Designing a nanobody against an Htaa domain

The target is an Htaa domain-containing protein from Actinomycetes, possibly just one domain of it: MSRQPGALRWAVKQSFVRYVRVLAAGTCETSGGAELHPGEVIEFPLLAAARAGGRWELNFAGGVRFIAHHGALDVTLSGLRLDLGPDGGSISIAVGDNRLTIASLPPSEPEERDRSLRWQALLPSLTEAGVEVFGSVYAAGIELAPLDAAVPIDS

The starting design is a 126-residue nanobody: QVQLVESGGGLVQAGDSLRLSCAASGRPIFAFNMAWFRQAPGKEREFVAAIRGIDGSTYYADSVRGRFTISKDNAKNTVNLRMNSLKSEDTAIYYCAAASPGYNIRHIDEGIVSYWGQGTQVTVSS

The two are predicted to dock like this:
């Protein structure tokens, strides 16, 4: 079986996504190779992975845009980057040439499976900057949806 | 934890130009949609102009479009409002505001502003 492509699979915050799509008559639009799957899970293709000193930096392609309330709510997540290590990690997004850390991640180590390194069910915690990104309707420290990430190894 | 400090207000005559500046500290302005509001005596505070943090696009109230220009400098962490062709009806306290980036700049109102400056007075005499 050939190696699966690397990806991030993440529903962001399921209640938020469901609210936008169902209750607020809004849209969830993916771009740049990101795909929306059942269960409000968004798959972002792996763009690059780097390792140094037991830490991983994973960069993902594509983005997702949530629009609701006749355009008043307009949230974009793109240029997603995971920083992962045994002491903890983070999720950041691109803002022009800058980065904004929107959530922290727990300590983790990948499992080697199916010729890939895999991180499963990592629970993000919203940062203060992340609160602002989501329209200040959540408190810092709340749980976001768990995420899975995969990085292929050796061909 | 974000502080916004406006400067550059003053007394000018109709037709003059004036430049307001807003210095931000605590967090970078690229993390917000930055805006100017104003409040004339006896009126509610109203939107003037906004600049989107993520891409620098701008939006203006109809009353100021073509006369006012909002800009930002991420390196200095400042937001500016250049006001040309000032009219007596531009007399107000001008407030710098940092608003959630999760809202479209065409829909910024007081309810989505996270941080306010203390304001700077602009008085336009005829």
């Amino acid at each position: 079986m050939s190696r699966q492509p690397g990806a991030l699979r993440w529903a962001v915050k399921q209640s938020f996504v469901r609210y936008v799509r169902v209750l607020a008559a809004g849209t969830c639009e993916t771009s740049g190779g990101a795909e929306l799957h059942p269960g409000e899970v968004i798959e972002f293709p792996l763009l690059a992975a780097a390792r140094a000193g037991g830490r991983w930096e994973l960069n993902f392609a594509g983005g997702v845009r949530f629009i609701a309330h006749h355009g008043a709510l307009d949230v974009t997540l793109s240029g997603l980057r995971l920083d992962l290590g045994p002491d903890g990690g983070s999720i950041s997004i691109a803002v022009g040439d800058n980065r904004l850390t929107i959530a922290s991640l727990p300590p983790s180590e990948p499992e080697e499976r199916d010729r890939s390194l895999r991180w499963q069910a990592l629970l993000p915690s919203l940062t203060e900057a992340g609160v602002e990104v989501f329209g200040s309707v959540y408190a810092a420290g709340i749980e976001l949806a768990p995420l899975d990430a995969a990085v292929p190894i050796d061909s | 934890q974000v502080q916004l400090v406006e400067s550059g207000g003053g007394l000018v005559q109709a037709g003059d130009s004036l430049r307001l500046s807003c210095a931000a500290s605590g967090r970078p302005i690229f993390a917000f949609n930055m805006a100017w509001f104003r409040q004339a005596p006896g009126k509610e505070r109203e939107f003037v102009a906004a600049i989107r943090g993520i891409d620098g696009s701008t939006y203006y109230a109809d009353s100021v479009r073509g006369r006012f220009t909002i800009s930002k400098d991420n390196a200095k962490n400042t937001v500016n409002l250049r006001m040309n062709s000032l009219k007596s009806e531009d007399t107000a306290i001008y407030y710098c505001a940092a608003a959630s980036p999760g809202y479209n700049i065409r829909h910024i109102d007081e309810g989505i502003v996270s941080y306010w400056g203390q304001g700077t007075q602009v008085t336009v005499s005829s």

Numbering runs sequentially along each chain, not by an antibody scheme. All structures here are models, and all effects on binding are predicted from them, not measured.

The binder's CDR3 lies along target residues Ala72 to Asp74, pairing backbone to backbone, and reaches the target's Glu132 and Val133, in a helix, and Gly135 just beyond. CDR1 and CDR2 cover a patch around the target's Val95. Each mutant is built on the best design so far, called the working design.

Mutant 1 has histidine in place of Arg27, leucine in place of Gly102 and asparagine in place of Tyr103. Arg27 grazes the target's helix, Gly102 pairs with the backbone of target Asp74, and Tyr103 rests on target Leu73 and Gly135. Computed binding falls sharply. No reliable pose emerges; a side chain at 102 may crowd the backbone pairing.

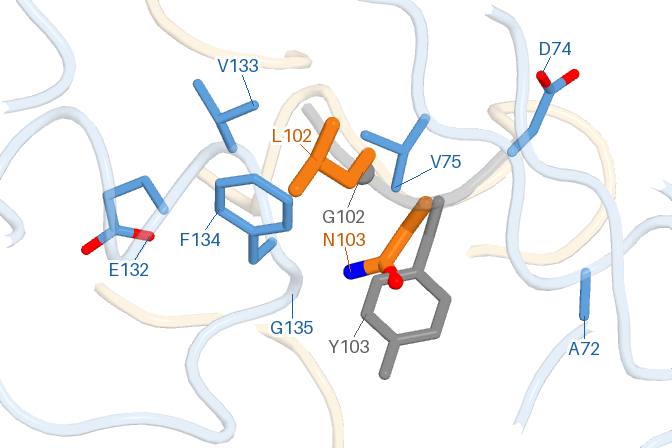
Leucine at 102 and asparagine at 103, overlaid on the earlier pose near target Asp74 and Gly135, with old side chains gray, new ones orange and target residues blue. In every panel, a dashed line is a polar contact in that particular model; the discussion ignores those that don't recur across predictions.

Mutant 2 puts arginine in place of Gly102 and tryptophan in place of Tyr103, the same pair lying against target Leu73, Asp74 and Gly135. This is predicted to be strongly deleterious. The model cannot place the binder with confidence, perhaps because the site lacks room for such bulk.

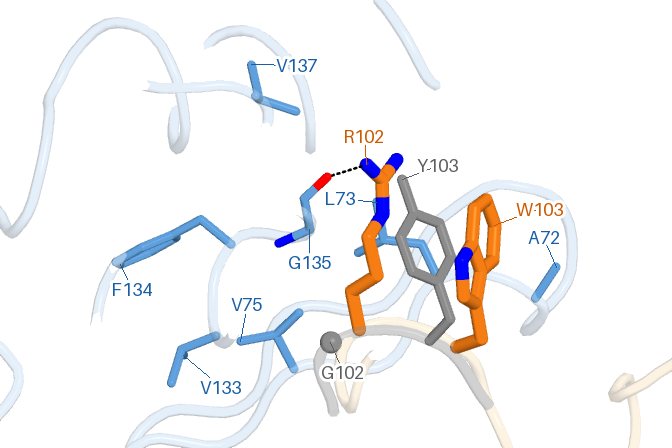
Arginine at 102 and tryptophan at 103, with target Leu73, Val133 and Gly135.

Mutant 3 carries alanine in place of Gly53, which brushes target Val95, and asparagine in place of His107, which leans on target Ala72. The pair is predicted to be neutral and is not kept. Both new residues make the old contacts, suggesting some tolerance here. Binder Arg52 gains a salt bridge to target Asp74, while binder Ser114 loses its hydrogen bond to target Glu132.

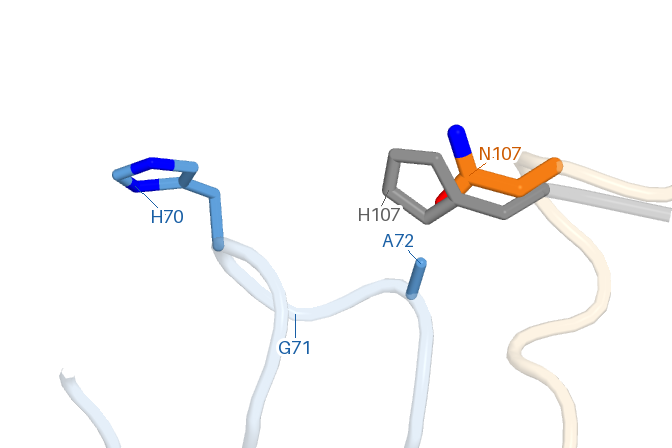
Asparagine at 107, with target His70, Gly71 and Ala72.

Mutant 4 has asparagine in place of Phe30, which covers target Val95 and Asn98, and aspartate in place of Ser114, which hydrogen-bonds to target Glu132. It underperforms badly in silico, with no dependable pose. Asparagine probably covers valine poorly, and aspartate could repel the glutamate.

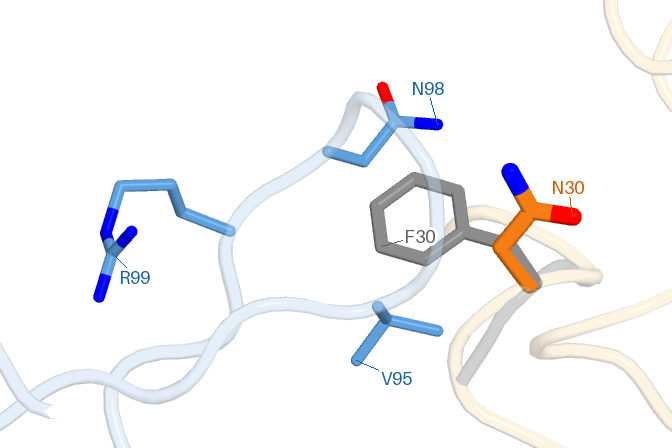
Asparagine at 30, overlaid on the earlier pose beside target Val95, Asn98 and Arg99.

Mutant 5 brings valine in place of Ile54, a contact of target Val95, and proline in place of Tyr103, over target Leu73 and Gly135. The changes are predicted to diminish binding greatly, and the pose becomes uncertain. Proline, which restricts the backbone, may distort CDR3, though the shorter valine could contribute.

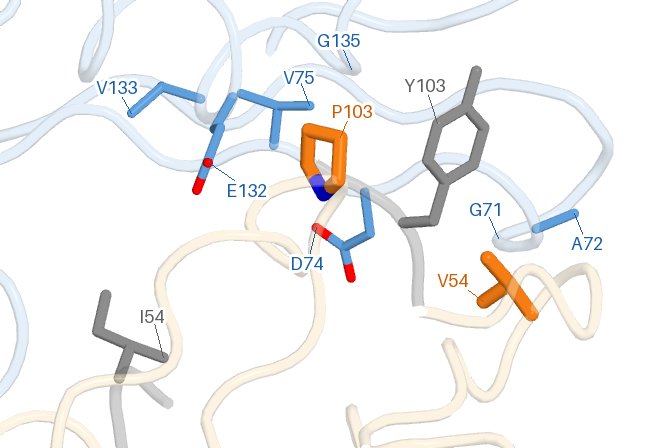
Proline at 103 and valine at 54, with target Ala72, Asp74 and Gly135.

Mutant 6 has leucine in place of Phe30, on target Val95 and Asn98, and arginine in place of Tyr103, on target Leu73 and Gly135. Computed binding goes up, and this becomes the working design. Leu30 keeps both contacts, while Arg103 only skims target Ala72 and Gly135. Binder Arg52 now forms a salt bridge with target Asp74 and hydrogen-bonds to its backbone and to target Thr76. These bonds may outweigh contacts lost by binder Ala31, Ile54 and Ser114.

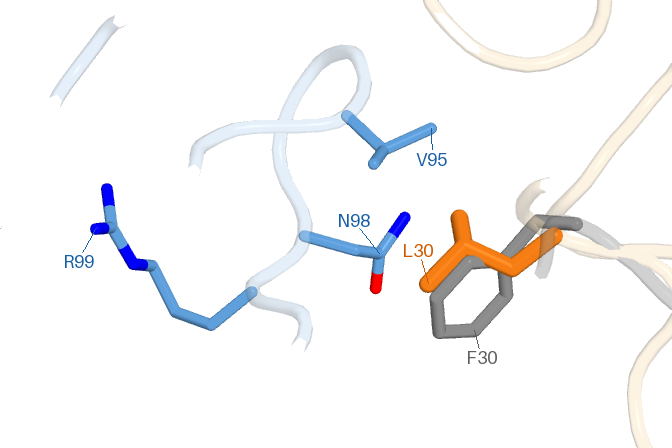
Leucine at 30, with target Val95, Asn98 and Arg99.

Mutant 7 uses threonine in place of Leu30, on target Val95 and Asn98, and isoleucine in place of Asp55, which just reaches target Arg65. The combination is predicted to be very harmful. No trustworthy complex forms. Threonine may be too small and polar for the patch, and isoleucine removes a charge complementary to the arginine.

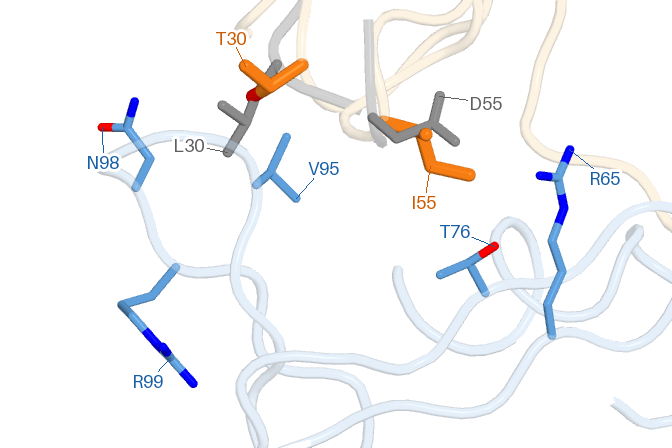
Isoleucine at 55 and threonine at 30, overlaid on the earlier pose near target Arg65, Val95 and Asn98.

Mutant 8 has lysine in place of Pro28 and leucine in place of Ile29, two CDR1 residues without steady target contact. It outperforms the working design in silico and replaces it. Neither new residue holds a contact either. Binder Arg103 settles onto target Gly135, and binder Arg52 loses its bond to the backbone of target Asp74. The contacts do not clearly explain the gain, which may come from loop shape.

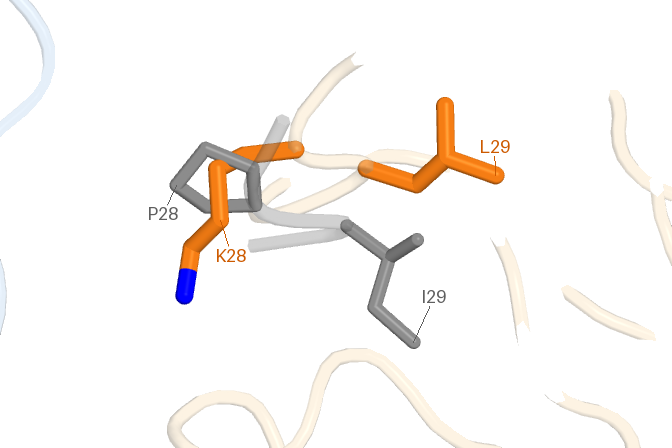
Lysine at 28 and leucine at 29, with no target residue near enough to draw.

Mutant 9 places leucine in place of Ile54, now against target Thr76, and phenylalanine in place of Arg103, which now packs against target Gly135 and hydrogen-bonds to its backbone. Predicted binding drops steeply. Leu54 keeps the threonine contact, but Phe103 merely grazes target Ala72. Its ring cannot supply the hydrogen bond, a plausible part of the loss.

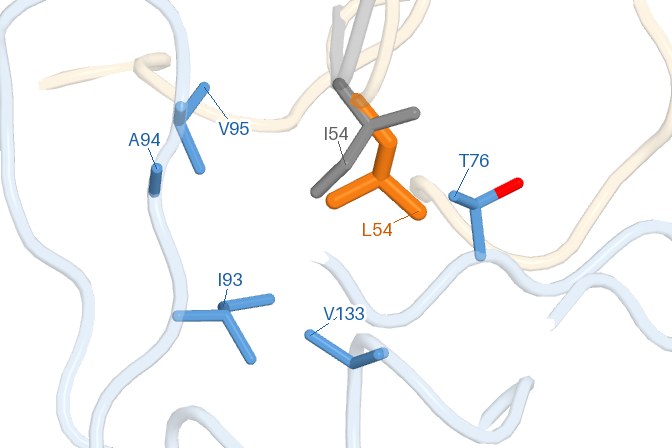
Leucine at 54, with target Thr76, Ile93 and Val95.

Mutant 10 has phenylalanine in place of Gly102, now bonded to the backbones of target Asp74 and Glu132, and lysine in place of Arg103, on target Gly135. The result is predicted to be severely deleterious, with no credible pose. Lysine preserves the charge, so suspicion falls mainly on the ring at 102.

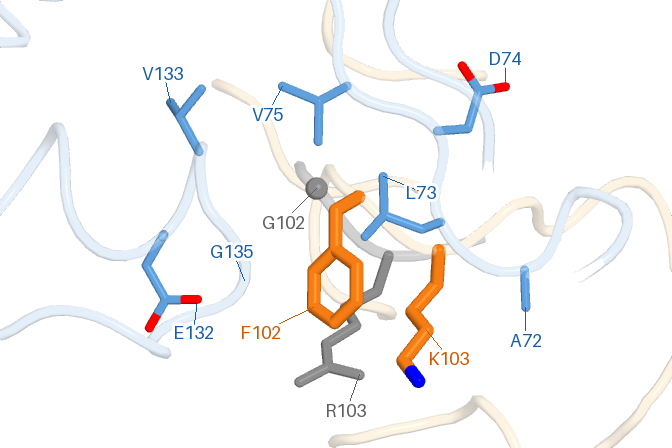
Phenylalanine at 102 and lysine at 103, with target Asp74, Glu132 and Gly135.

Mutant 11 introduces tyrosine in place of Ala31, which touches target Val95, and asparagine in place of Arg103, the partner of target Gly135. Computed binding goes down. Tyr31 keeps its contact, adds target Leu100 and hydrogen-bonds to target Glu132, but Asn103 makes only glancing contact. Losing the bond to Gly135 may cost more than the tyrosine adds.

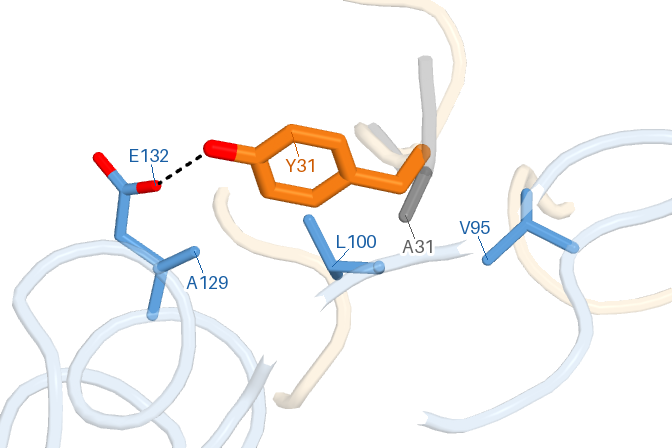
Tyrosine at 31, with target Val95, Leu100 and Glu132.

Mutant 12 has threonine in place of Gly102, asparagine in place of Arg103 and serine in place of Asn104. Together the old residues bond to the target backbone at Gly71, Ala72, Asp74, Glu132 and Gly135. The set is predicted to diminish binding drastically. The model finds no settled pose, probably because much of this network is disturbed at once.

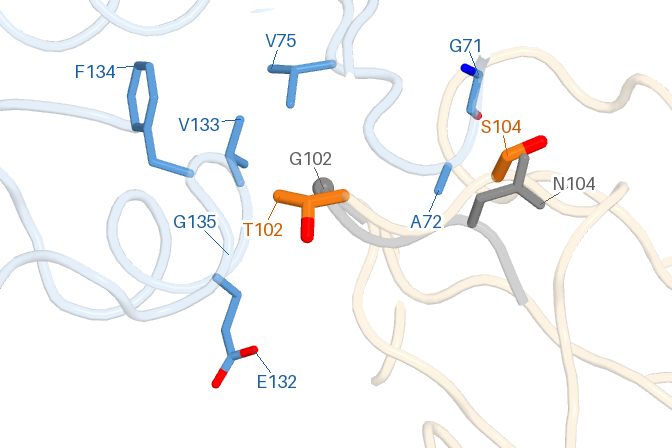
Threonine at 102 and serine at 104, with target Gly71, Ala72 and Glu132.

Mutant 13 carries arginine in place of Ile54, on target Thr76, and glycine in place of Pro101, on target Glu132 and Val133. In silico it underperforms by a wide margin and lacks a reliable pose. Glycine leaves nothing to pack against the helix, and arginine may suit the largely nonpolar surroundings of 54 poorly.

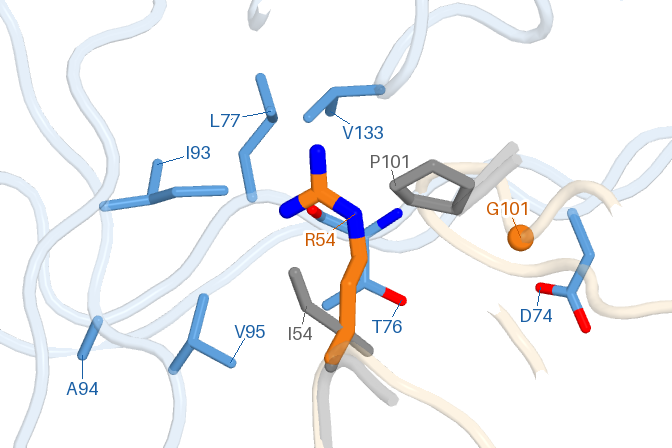
Glycine at 101 and arginine at 54, overlaid on the earlier pose near target Thr76, Val95 and Val133.

Mutant 14 has arginine in place of Tyr59, which brushes target Arg65, and tyrosine in place of both Gly102 and Arg103, the partners of target Asp74, Glu132 and Gly135. This is predicted to be highly harmful, and placement is again uncertain. Crowding at 102 is a likely cause, and Arg59 may repel the target's arginine.

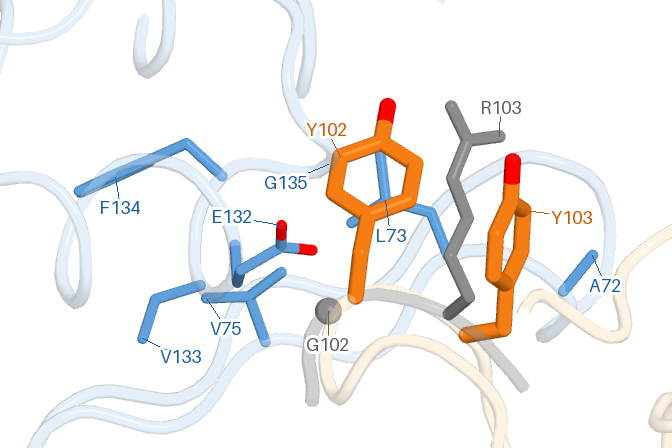
Tyrosines at 102 and 103, with target Leu73, Glu132 and Gly135.

Mutant 15 puts phenylalanine in place of Leu30, on target Val95 and Asn98, and serine in place of Asp109, which has no stable contact. The pair is predicted to boost binding and is carried forward. Phe30 also reaches target Leu100, while Ser109 stays off the interface. Binder Asp55 gains a salt bridge to target Arg65, though binder Asn104 loses its bond to target Gly71. Broader packing and the new bridge may both help.

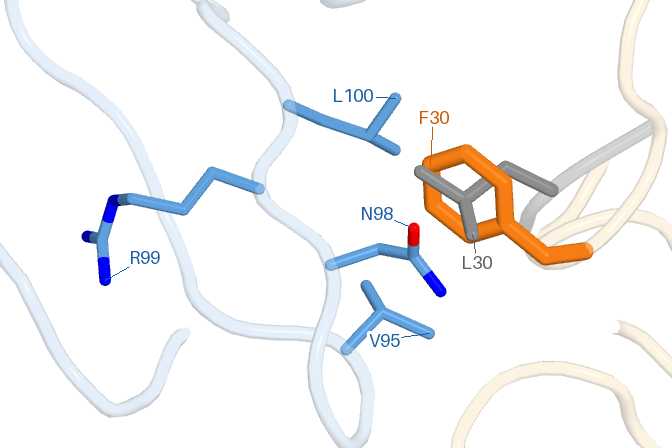
Phenylalanine at 30, with target Val95, Asn98 and Leu100.

Mutant 16 has leucine in place of each of Phe30, Ala99 and Pro101. Phe30 covers target Val95, Asn98 and Leu100, Ala99 has no lasting contact, and Pro101 rests on target Glu132 and Val133. The trio is predicted to be beneficial and enters the working design. Leu30 keeps the same partners, and binder Leu99 stays clear of the target. Leu101 packs on Val133 and, having the backbone NH that proline lacks, bonds to the backbone of Glu132. Binder Arg27, Ala31 and Ser100 also gain contacts with that glutamate, which probably outweighs losing binder Asp55's salt bridge.

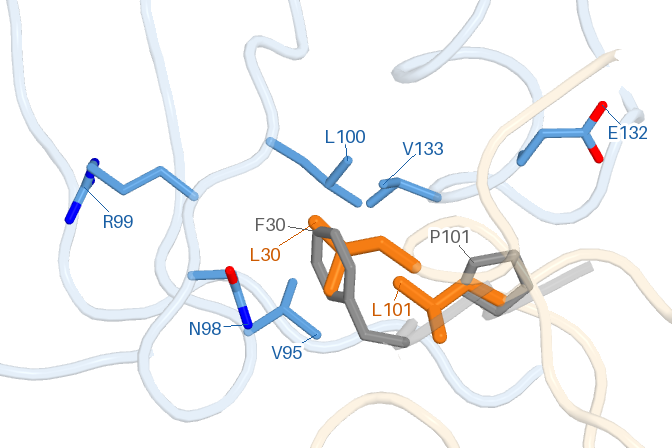
Leucines at 30 and 101, with target Val95, Leu100, Glu132 and Val133.

Mutant 17 has lysine in place of Arg52 and arginine in place of Leu101. Arg52 engages target Asp74 and Thr76 while lying close to the like-charged target Arg65, and Leu101 holds target Glu132 and Val133. Computed binding plunges, and no convincing pose remains. Lysine may not span both partners, and arginine is a poor match for valine.

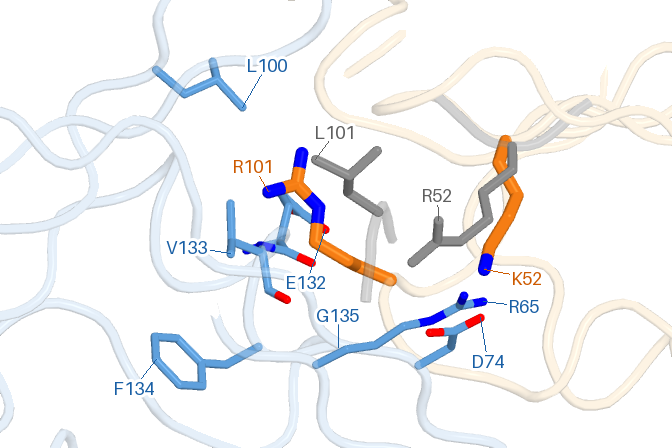
Arginine at 101 and lysine at 52, overlaid on the earlier pose near target Asp74, Glu132 and Val133.

The best design overall is mutant 16, with a confidently modelled interface and predicted binding far above the start. It retains Lys28, Leu29, Leu30, Leu99, Leu101, Arg103 and Ser109: QVQLVESGGGLVQAGDSLRLSCAASGRKLLAFNMAWFRQAPGKEREFVAAIRGIDGSTYYADSVRGRFTISKDNAKNTVNLRMNSLKSEDTAIYYCAALSLGRNIRHISEGIVSYWGQGTQVTVSS

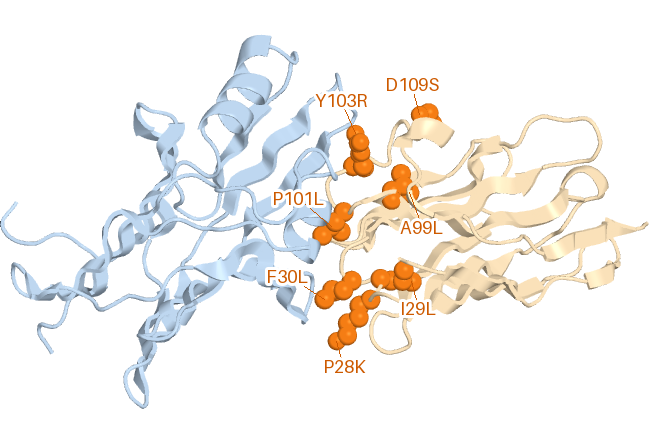
The final complex, target pale blue and binder pale orange, with side chains that differ from the start as orange spheres.

What does this target want? Changes always came in groups, so lessons about single positions are inferences. The predictions favor a CDR3 that bonds to the target's exposed backbone: glycine at 102 for Asp74 and Glu132, arginine at 103 for Gly71 and Gly135, and asparagine at 104 for Ala72. They favor a nonpolar residue at 101, ideally leucine, against target Val133, and leucine or phenylalanine at 30 over target Val95, Asn98 and Leu100. Binder Arg52 complements target Asp74 and Thr76, Ile54 packs beside it, and Arg27 and Ser100 give target Glu132 polar partners.

The predictions argue against any side chain at 102, although every such mutant also changed 103. They likewise disfavor giving up Arg103, small polar residues at 30, and glycine or arginine at 101.